# Side-chain swaps in a minibinder for D,D-heptose 1,7-bisphosphate phosphatase

The target is bacterial D,D-heptose 1,7-bisphosphate phosphatase.

Target sequence: MFPASSQDQAAPRPAVFIDRDGTLNVEVGYLHRPEDVVLVPGAAQALARLNALGIPVVVVTNQSGIGKGRYGWDEFHAVMDRIAELLAPHGARMDAIYAAPHHERGQGDYAHPDHPDRKPNPGMLIRAAEEHGLDLARSWMVGDKALDLEAGRNAGCRSALVRTGYGSQVDGALADLVAADLPEAVDRILAGGLR

Starting binder: MAKGLYEIYDPKNVFYVSILPNDPVFTEEEYKEMLKIVEKESGEDRRELKRILRAIYRAYSTGSKGAIYVFVTPSIAEKLKKLQ

Predicted starting complex, target first:
Amino acid sequence: MFPASSQDQAAPRPAVFIDRDGTLNVEVGYLHRPEDVVLVPGAAQALARLNALGIPVVVVTNQSGIGKGRYGWDEFHAVMDRIAELLAPHGARMDAIYAAPHHERGQGDYAHPDHPDRKPNPGMLIRAAEEHGLDLARSWMVGDKALDLEAGRNAGCRSALVRTGYGSQVDGALADLVAADLPEAVDRILAGGLR
Amino acid sequence: MAKGLYEIYDPKNVFYVSILPNDPVFTEEEYKEMLKIVEKESGEDRRELKRILRAIYRAYSTGSKGAIYVFVTPSIAEKLKKLQ
Repeated sequence: MFPASSQDQAAPRPAVFIDRDGTLNVEVGYLHRPEDVVLVPGAAQALARLNALGIPVVVVTNQSGIGKGRYGWDEFHAVMDRIAELLAPHGARMDAIYAAPHHERGQGDYAHPDHPDRKPNPGMLIRAAEEHGLDLARSWMVGDKALDLEAGRNAGCRSALVRTGYGSQVDGALADLVAADLPEAVDRILAGGLR
Repeated sequence: MAKGLYEIYDPKNVFYVSILPNDPVFTEEEYKEMLKIVEKESGEDRRELKRILRAIYRAYSTGSKGAIYVFVTPSIAEKLKKLQ
């Protein structure tokens, strides 16, 4: 649920966009089984802090495994259900999730050489901002891959690199902020104020 | 009758809506009819239902082939179930 406010006429609000694999949950490659879900330590508490402050949390994830036929939407739902289940005891939630199945080697309708929703293209972030009244210029994109940072920049967001997942292999100069993990990124984003 | 515009999941005290913009088609006429029903609600529920319905309609109208999930309260989830 998006944070409550007065009317839909309210000014757009800053959000925190996060990658799923390697940022929210431990990277395992083509995660499709709920029993394989492990949250990054402290990630649930970090989301709970954002939730308590009324800051929208939006997950944006490339899911080329679906486009390539390695797993389907039923498996994706099961994984997201498991993530939500692990978050709930901490009073934490994801407010929205955007998933892009497209890939140049995708099957059928998912075949696309460079779909606007597939990171590093900013389509999922731009769409979320339009649909949920988000101020991209005051928002952050948090991820563990260079394509996450680039998607954030292409959308007009600030970017935070986390060193979990693939983040140790990414040049930190590509990000506005470099943190060890999602909890540290959230701490530092909040300490600087969402402007 | 259920058209399958969205599904509502209830995994252990967390409710959310998934938007799978494949089939079926969601027309502007259908959107306007659902808005009329939502306008009968009051307070924050009406505002939240309008926001969610707008997000669903935009997902279908942009031709996206991905999934969108919006997390909702149990009260909103019940009303979304009845709306469809």

Every structure and binding outcome described here comes from computation, not from experiment.

## The paired strand and its surroundings

In round 1, A67K is predicted to weaken binding. In the starting design, our reference until a variant betters it, A67 on binder strand 3 rests against target W73 and forms a backbone hydrogen bond with target A99. The variant has no reliable pose, which suggests that a long, charged side chain fits poorly here.

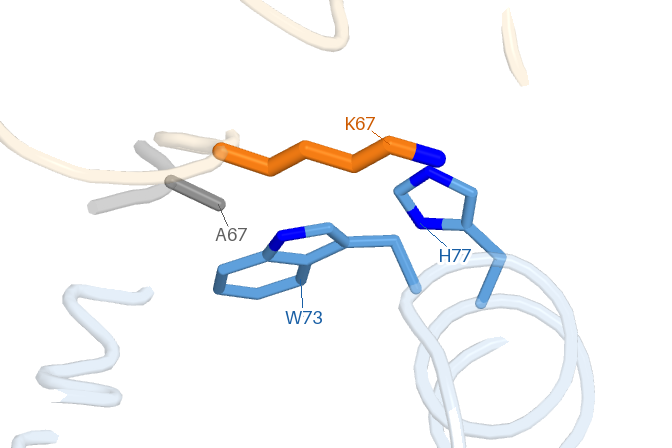
A67K laid onto the earlier design's pose, with the old side chain gray, the new one orange, and target W73 and H77 blue. In every panel, a dashed line is a polar contact in that particular model; the text goes by what most predictions agree on, which may be fewer bonds.

With R58Q in round 2, the modelled complex seems more loosely bound. R58, on binder helix 2, only grazes target E130 and E131, and the glutamine variant cannot be placed with confidence. Even at a distance, a positive charge may help beside these acidic residues.

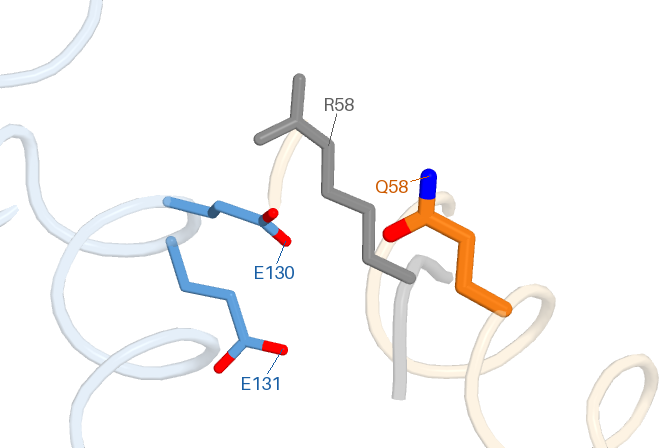
R58Q beside target E130 and E131.

In round 3, predicted binding strength for the V14L variant seems lower than for the reference. V14, in a binder loop, lightly brushes target A84. Leucine might crowd this spot, but without a dependable pose the cause stays uncertain.

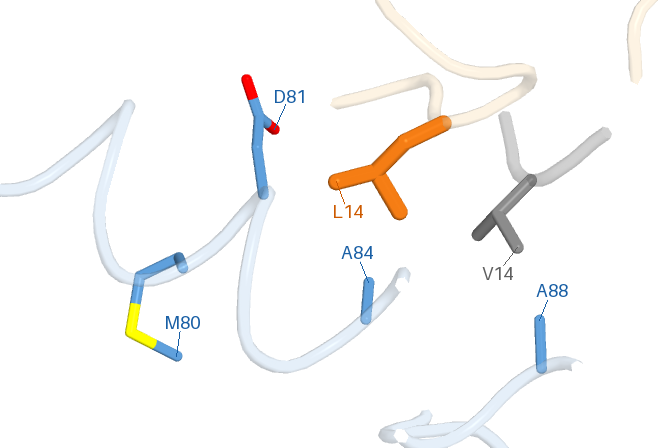
V14L with target M80, D81, A84 and A88.

By the model's reckoning, the I68F variant of round 4 is a weaker binder than the reference. I68, on binder strand 3, lies against target Y98. Phenylalanine leaves the binder's placement unresolved, perhaps because its rigid ring needs more room than isoleucine.

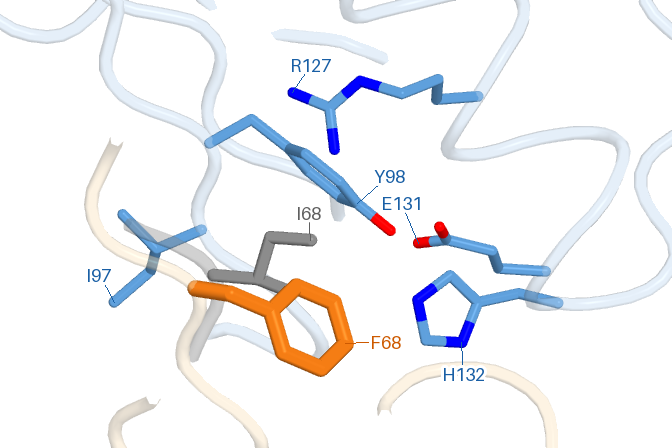
I68F among target I97, Y98, R127, E131 and H132.

For the S64I variant in round 5, the computed strength of binding shrinks. The binder's loop serine hydrogen-bonds to target D117, which an isoleucine side chain cannot do, and no trustworthy pose emerges. Losing a polar group is a plausible cause. The starting design remains the reference.

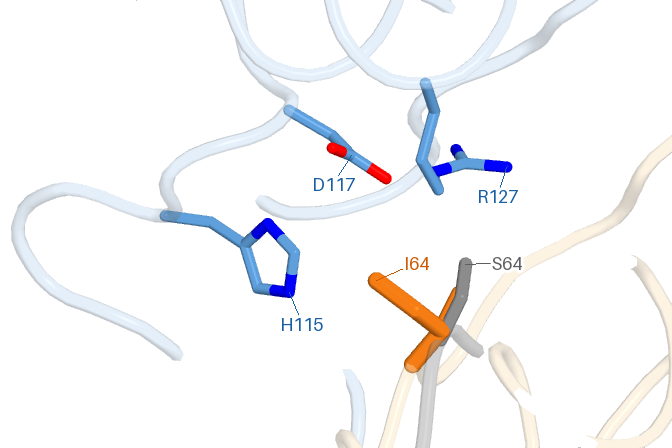
S64I near target H115, D117 and R127.

## Across the binder's sheet

As a result of F71H in round 6, a great deal of predicted affinity is gained. F71, on binder strand 3, leans on target D95 and makes backbone hydrogen bonds with target M1 and D95. Histidine keeps the D95 contacts, gives up M1 and settles against target R93. Its smaller, polar ring probably suits these charged neighbours better.

The pose also shifts: binder P11 meets target A84, binder Y16 hydrogen-bonds to the backbone of target M94, and binder K50 forms a salt bridge with target D8. The benefit may therefore be spread across the interface. This variant becomes the reference.

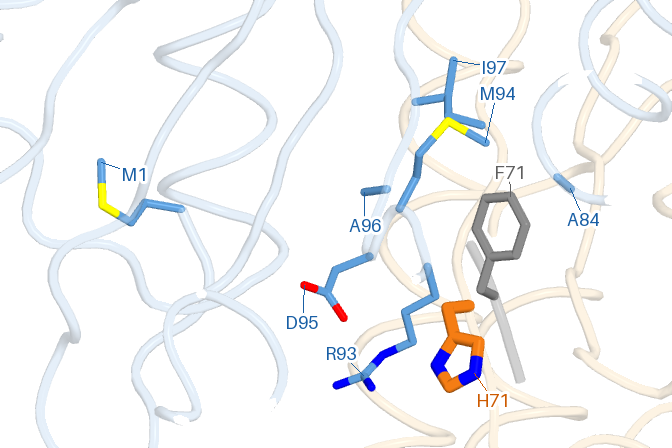
F71H with target M1, A84 and R93 through I97.

In round 7, S18M has no appreciable effect on predicted binding. S18, on binder strand 2, makes no lasting contact, whereas methionine reaches target H77. Binder Y16 also comes to rest on target M94, but the salt bridge from binder K50 disappears. These changes may offset each other, and the swap is not kept.

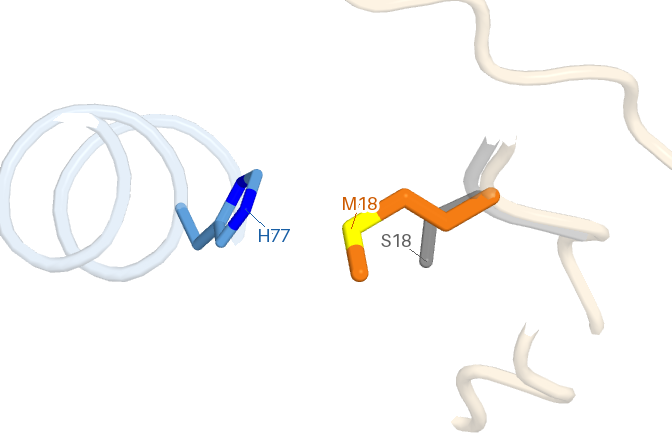
S18M beside target H77.

With A67S in round 8, the modelled complex seems far more loosely bound. Alanine sits against target W73 while its backbone pairs with target A99; serine yields no credible pose. Since serine adds only a hydroxyl, the likely cost is burying a polar group against an aromatic surface. Alanine stays.

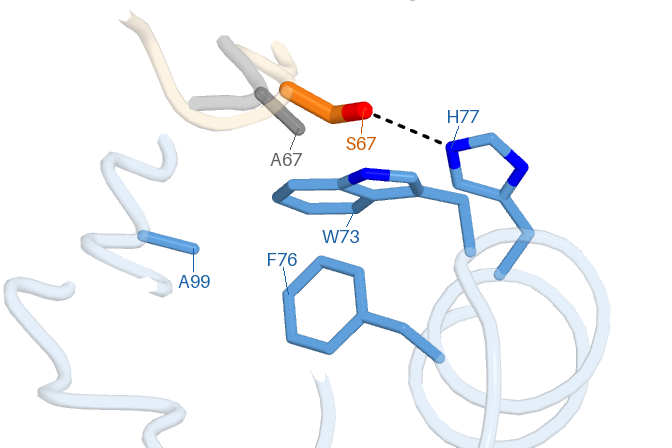
A67S with target W73, F76, H77 and A99.

## Helix 2, the sheet and a flanking loop

In round 9, predicted binding strength for the A55I variant seems higher than for the reference. On binder helix 2, both alanine and isoleucine touch target E131, but the branched side chain probably covers more of the glutamate's hydrocarbon stem. Elsewhere, binder Y16 gains packing against target M94, and binder K50 loses its salt bridge to target D8. A55I is carried forward with F71H.

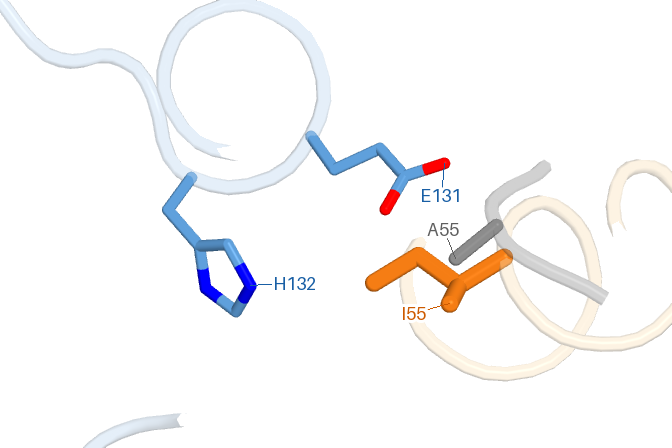
A55I beside target E131 and H132.

By the model's reckoning, S18M, repeated on this new background in round 10, gives about as good a binder as the reference. Methionine turns serine's glancing contact with target H77 into packing. Binder L20 replaces binder P21 against target W73, and binder H71 hydrogen-bonds to target R93, while binder Y16 stops packing against target M94. The exchange appears even, and serine is retained.

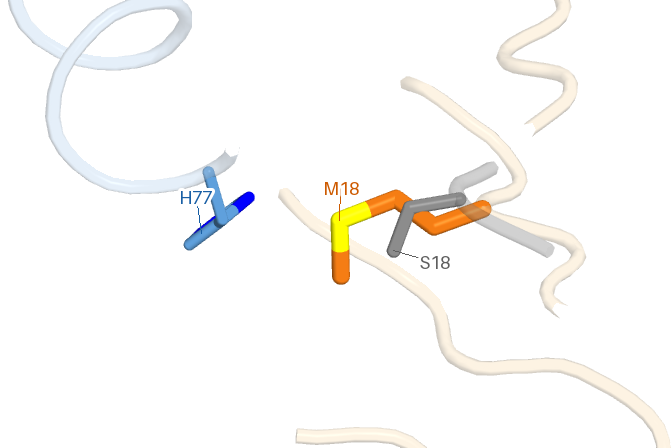
S18M and target H77.

For the K12D variant in round 11, the computed strength of binding persists. K12, in a binder loop, lies along target E85 and A88, while aspartate touches only A88. Tolerance of a reversed charge suggests that electrostatics matter little here. The reference is unchanged.

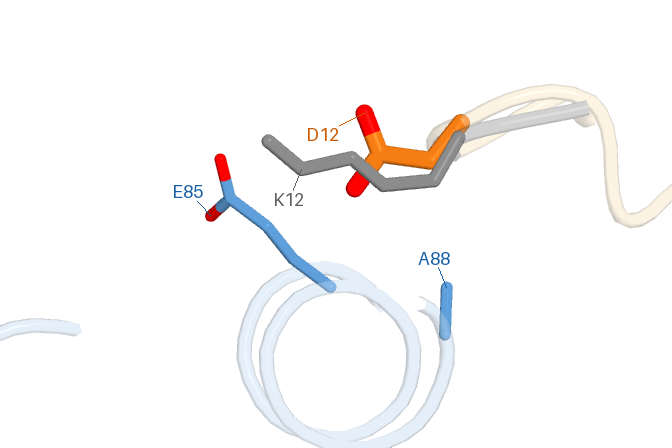
K12D near target E85 and A88.

As a result of I55V in round 12, predicted affinity is neither gained nor lost. Valine still contacts target E131, so a smaller branched residue apparently suffices. Binder R51 loses its hydrogen bond to the backbone of that glutamate, while binder R58 gains packing against it. Binder R54 and T62 add hydrogen bonds to the target's E130 backbone and R127, respectively. Isoleucine stays.

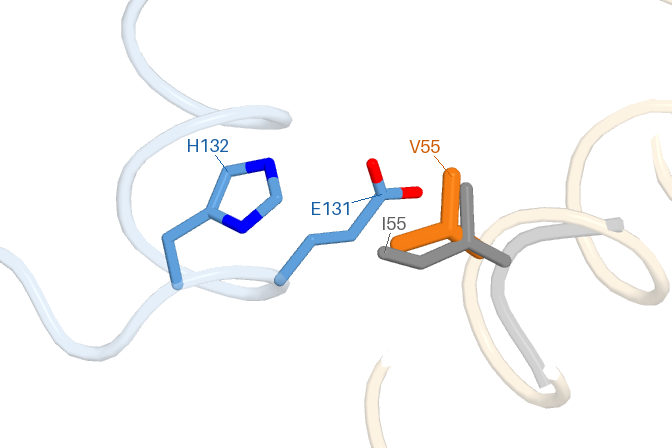
I55V beside target E131 and H132.

## Along the target helix from W73 to A88

In round 13, A67Y is predicted to weaken binding. Tyrosine preserves alanine's contacts with target W73 and A99 and adds target F76. Binder S64 gains hydrogen bonds to target H102 and R127, and binder L20 takes over from P21 at target W73. However, packing is lost between binder Y16 and target M94, and between binder K65 and target H102. The bulky ring may nudge the binder into a poorer overall fit, and the swap is dropped.

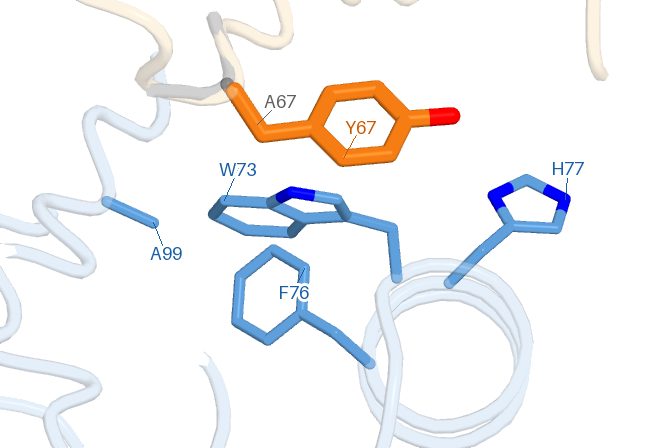
A67Y with target W73, F76, H77 and A99.

With K12N in round 14, the modelled complex seems just as tightly bound. Asparagine trades lysine's packing against target E85 for a hydrogen bond to its backbone and still touches target A88, as binder V14 now does too. The new bond may merely replace one with water. Lysine is kept.

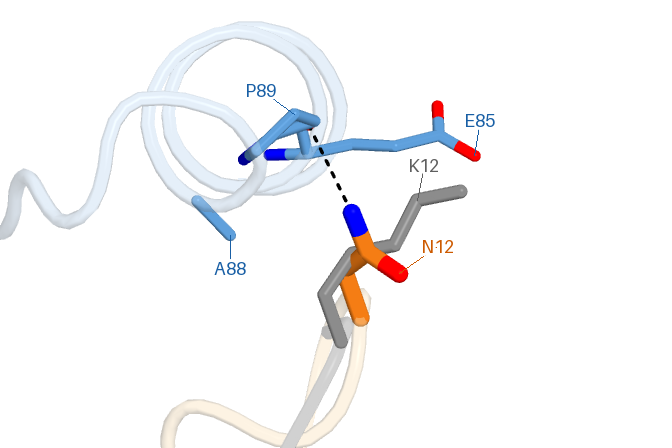
K12N near target E85, A88 and P89.

In round 15, predicted binding strength for the K12M variant seems level with the reference. Methionine leaves target E85, keeps target A88 and reaches target P89. Charged, polar and hydrophobic residues thus fare alike, as expected of an exposed rim position. The reference stands.

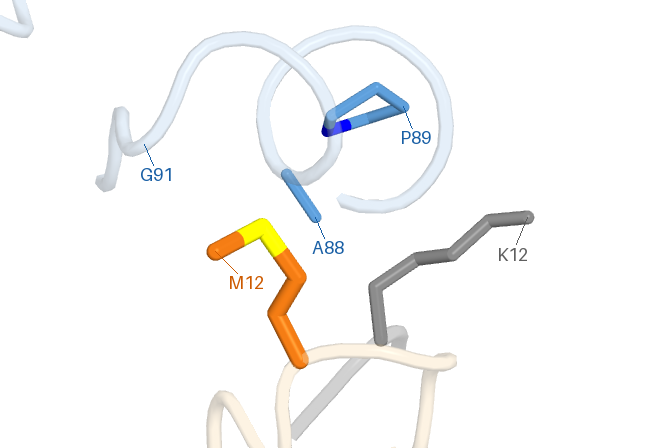
K12M with target A88, P89 and G91, the old binder laid onto the new pose.

By the model's reckoning, the Y9R variant of round 16 is a stronger binder than the reference. Y9, on binder strand 1, rests against target H77 and D81. Arginine still lies along H77 and forms a salt bridge with D81, a charge pairing that probably explains the gain. Binder P11 also meets target D81, and binder L20 replaces P21 at target W73. The swap is kept.

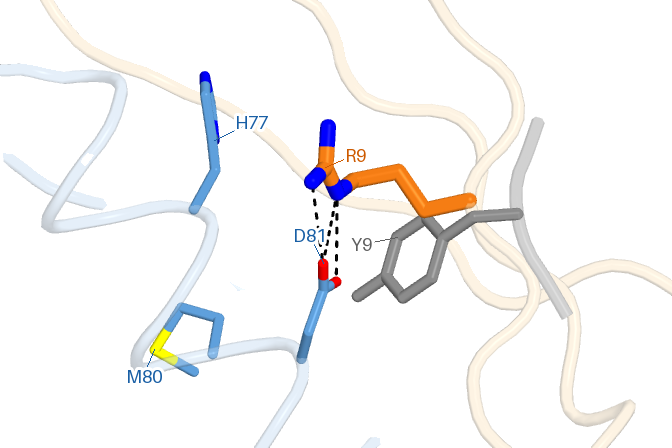
Y9R beside target H77, M80 and D81.

## The whole interface

The best design is Y9R+A55I+F71H, which has a confidently modelled interface and is predicted to bind far better than the start.

Final binder: MAKGLYEIRDPKNVFYVSILPNDPVFTEEEYKEMLKIVEKESGEDRRELKRILRIIYRAYSTGSKGAIYVHVTPSIAEKLKKLQ

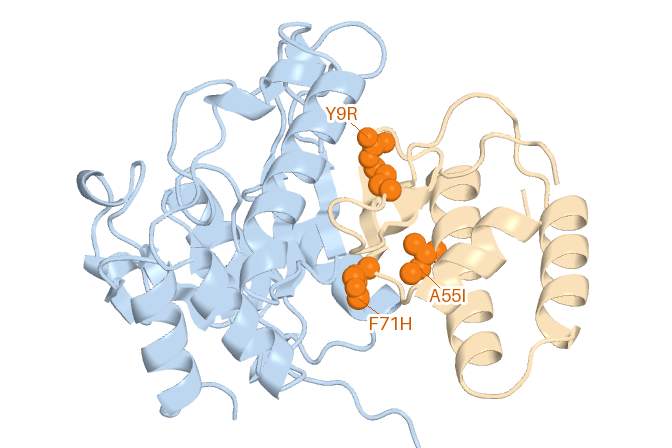
The final complex, with the target pale blue, the binder pale orange and the side chains of Y9R+A55I+F71H as orange spheres.

The predictions favor a binder whose strand 3 pairs with the target backbone, joining binder positions 67, 69 and 71 to target A99, I97 and D95. Along this strand they favor small, apolar alanine at 67, isoleucine at 68 against target Y98, and histidine over phenylalanine at 71. Binder Y69 nestles against target F76, H77 and M80, although no swap tests it.

On either side, the predictions favor arginine at binder position 9 facing target D81, a branched aliphatic residue at 55 against target E131, and arginine at 58, which in the final design forms salt bridges with target E130 and E131. Binder positions 12 and 18 tolerate the swaps tried, so an added contact need not improve predicted binding.

The swaps to avoid, by these predictions, are polar or bulky residues at binder position 67 and, at least on the starting background, phenylalanine at 68, leucine at 14, glutamine at 58 and isoleucine at 64.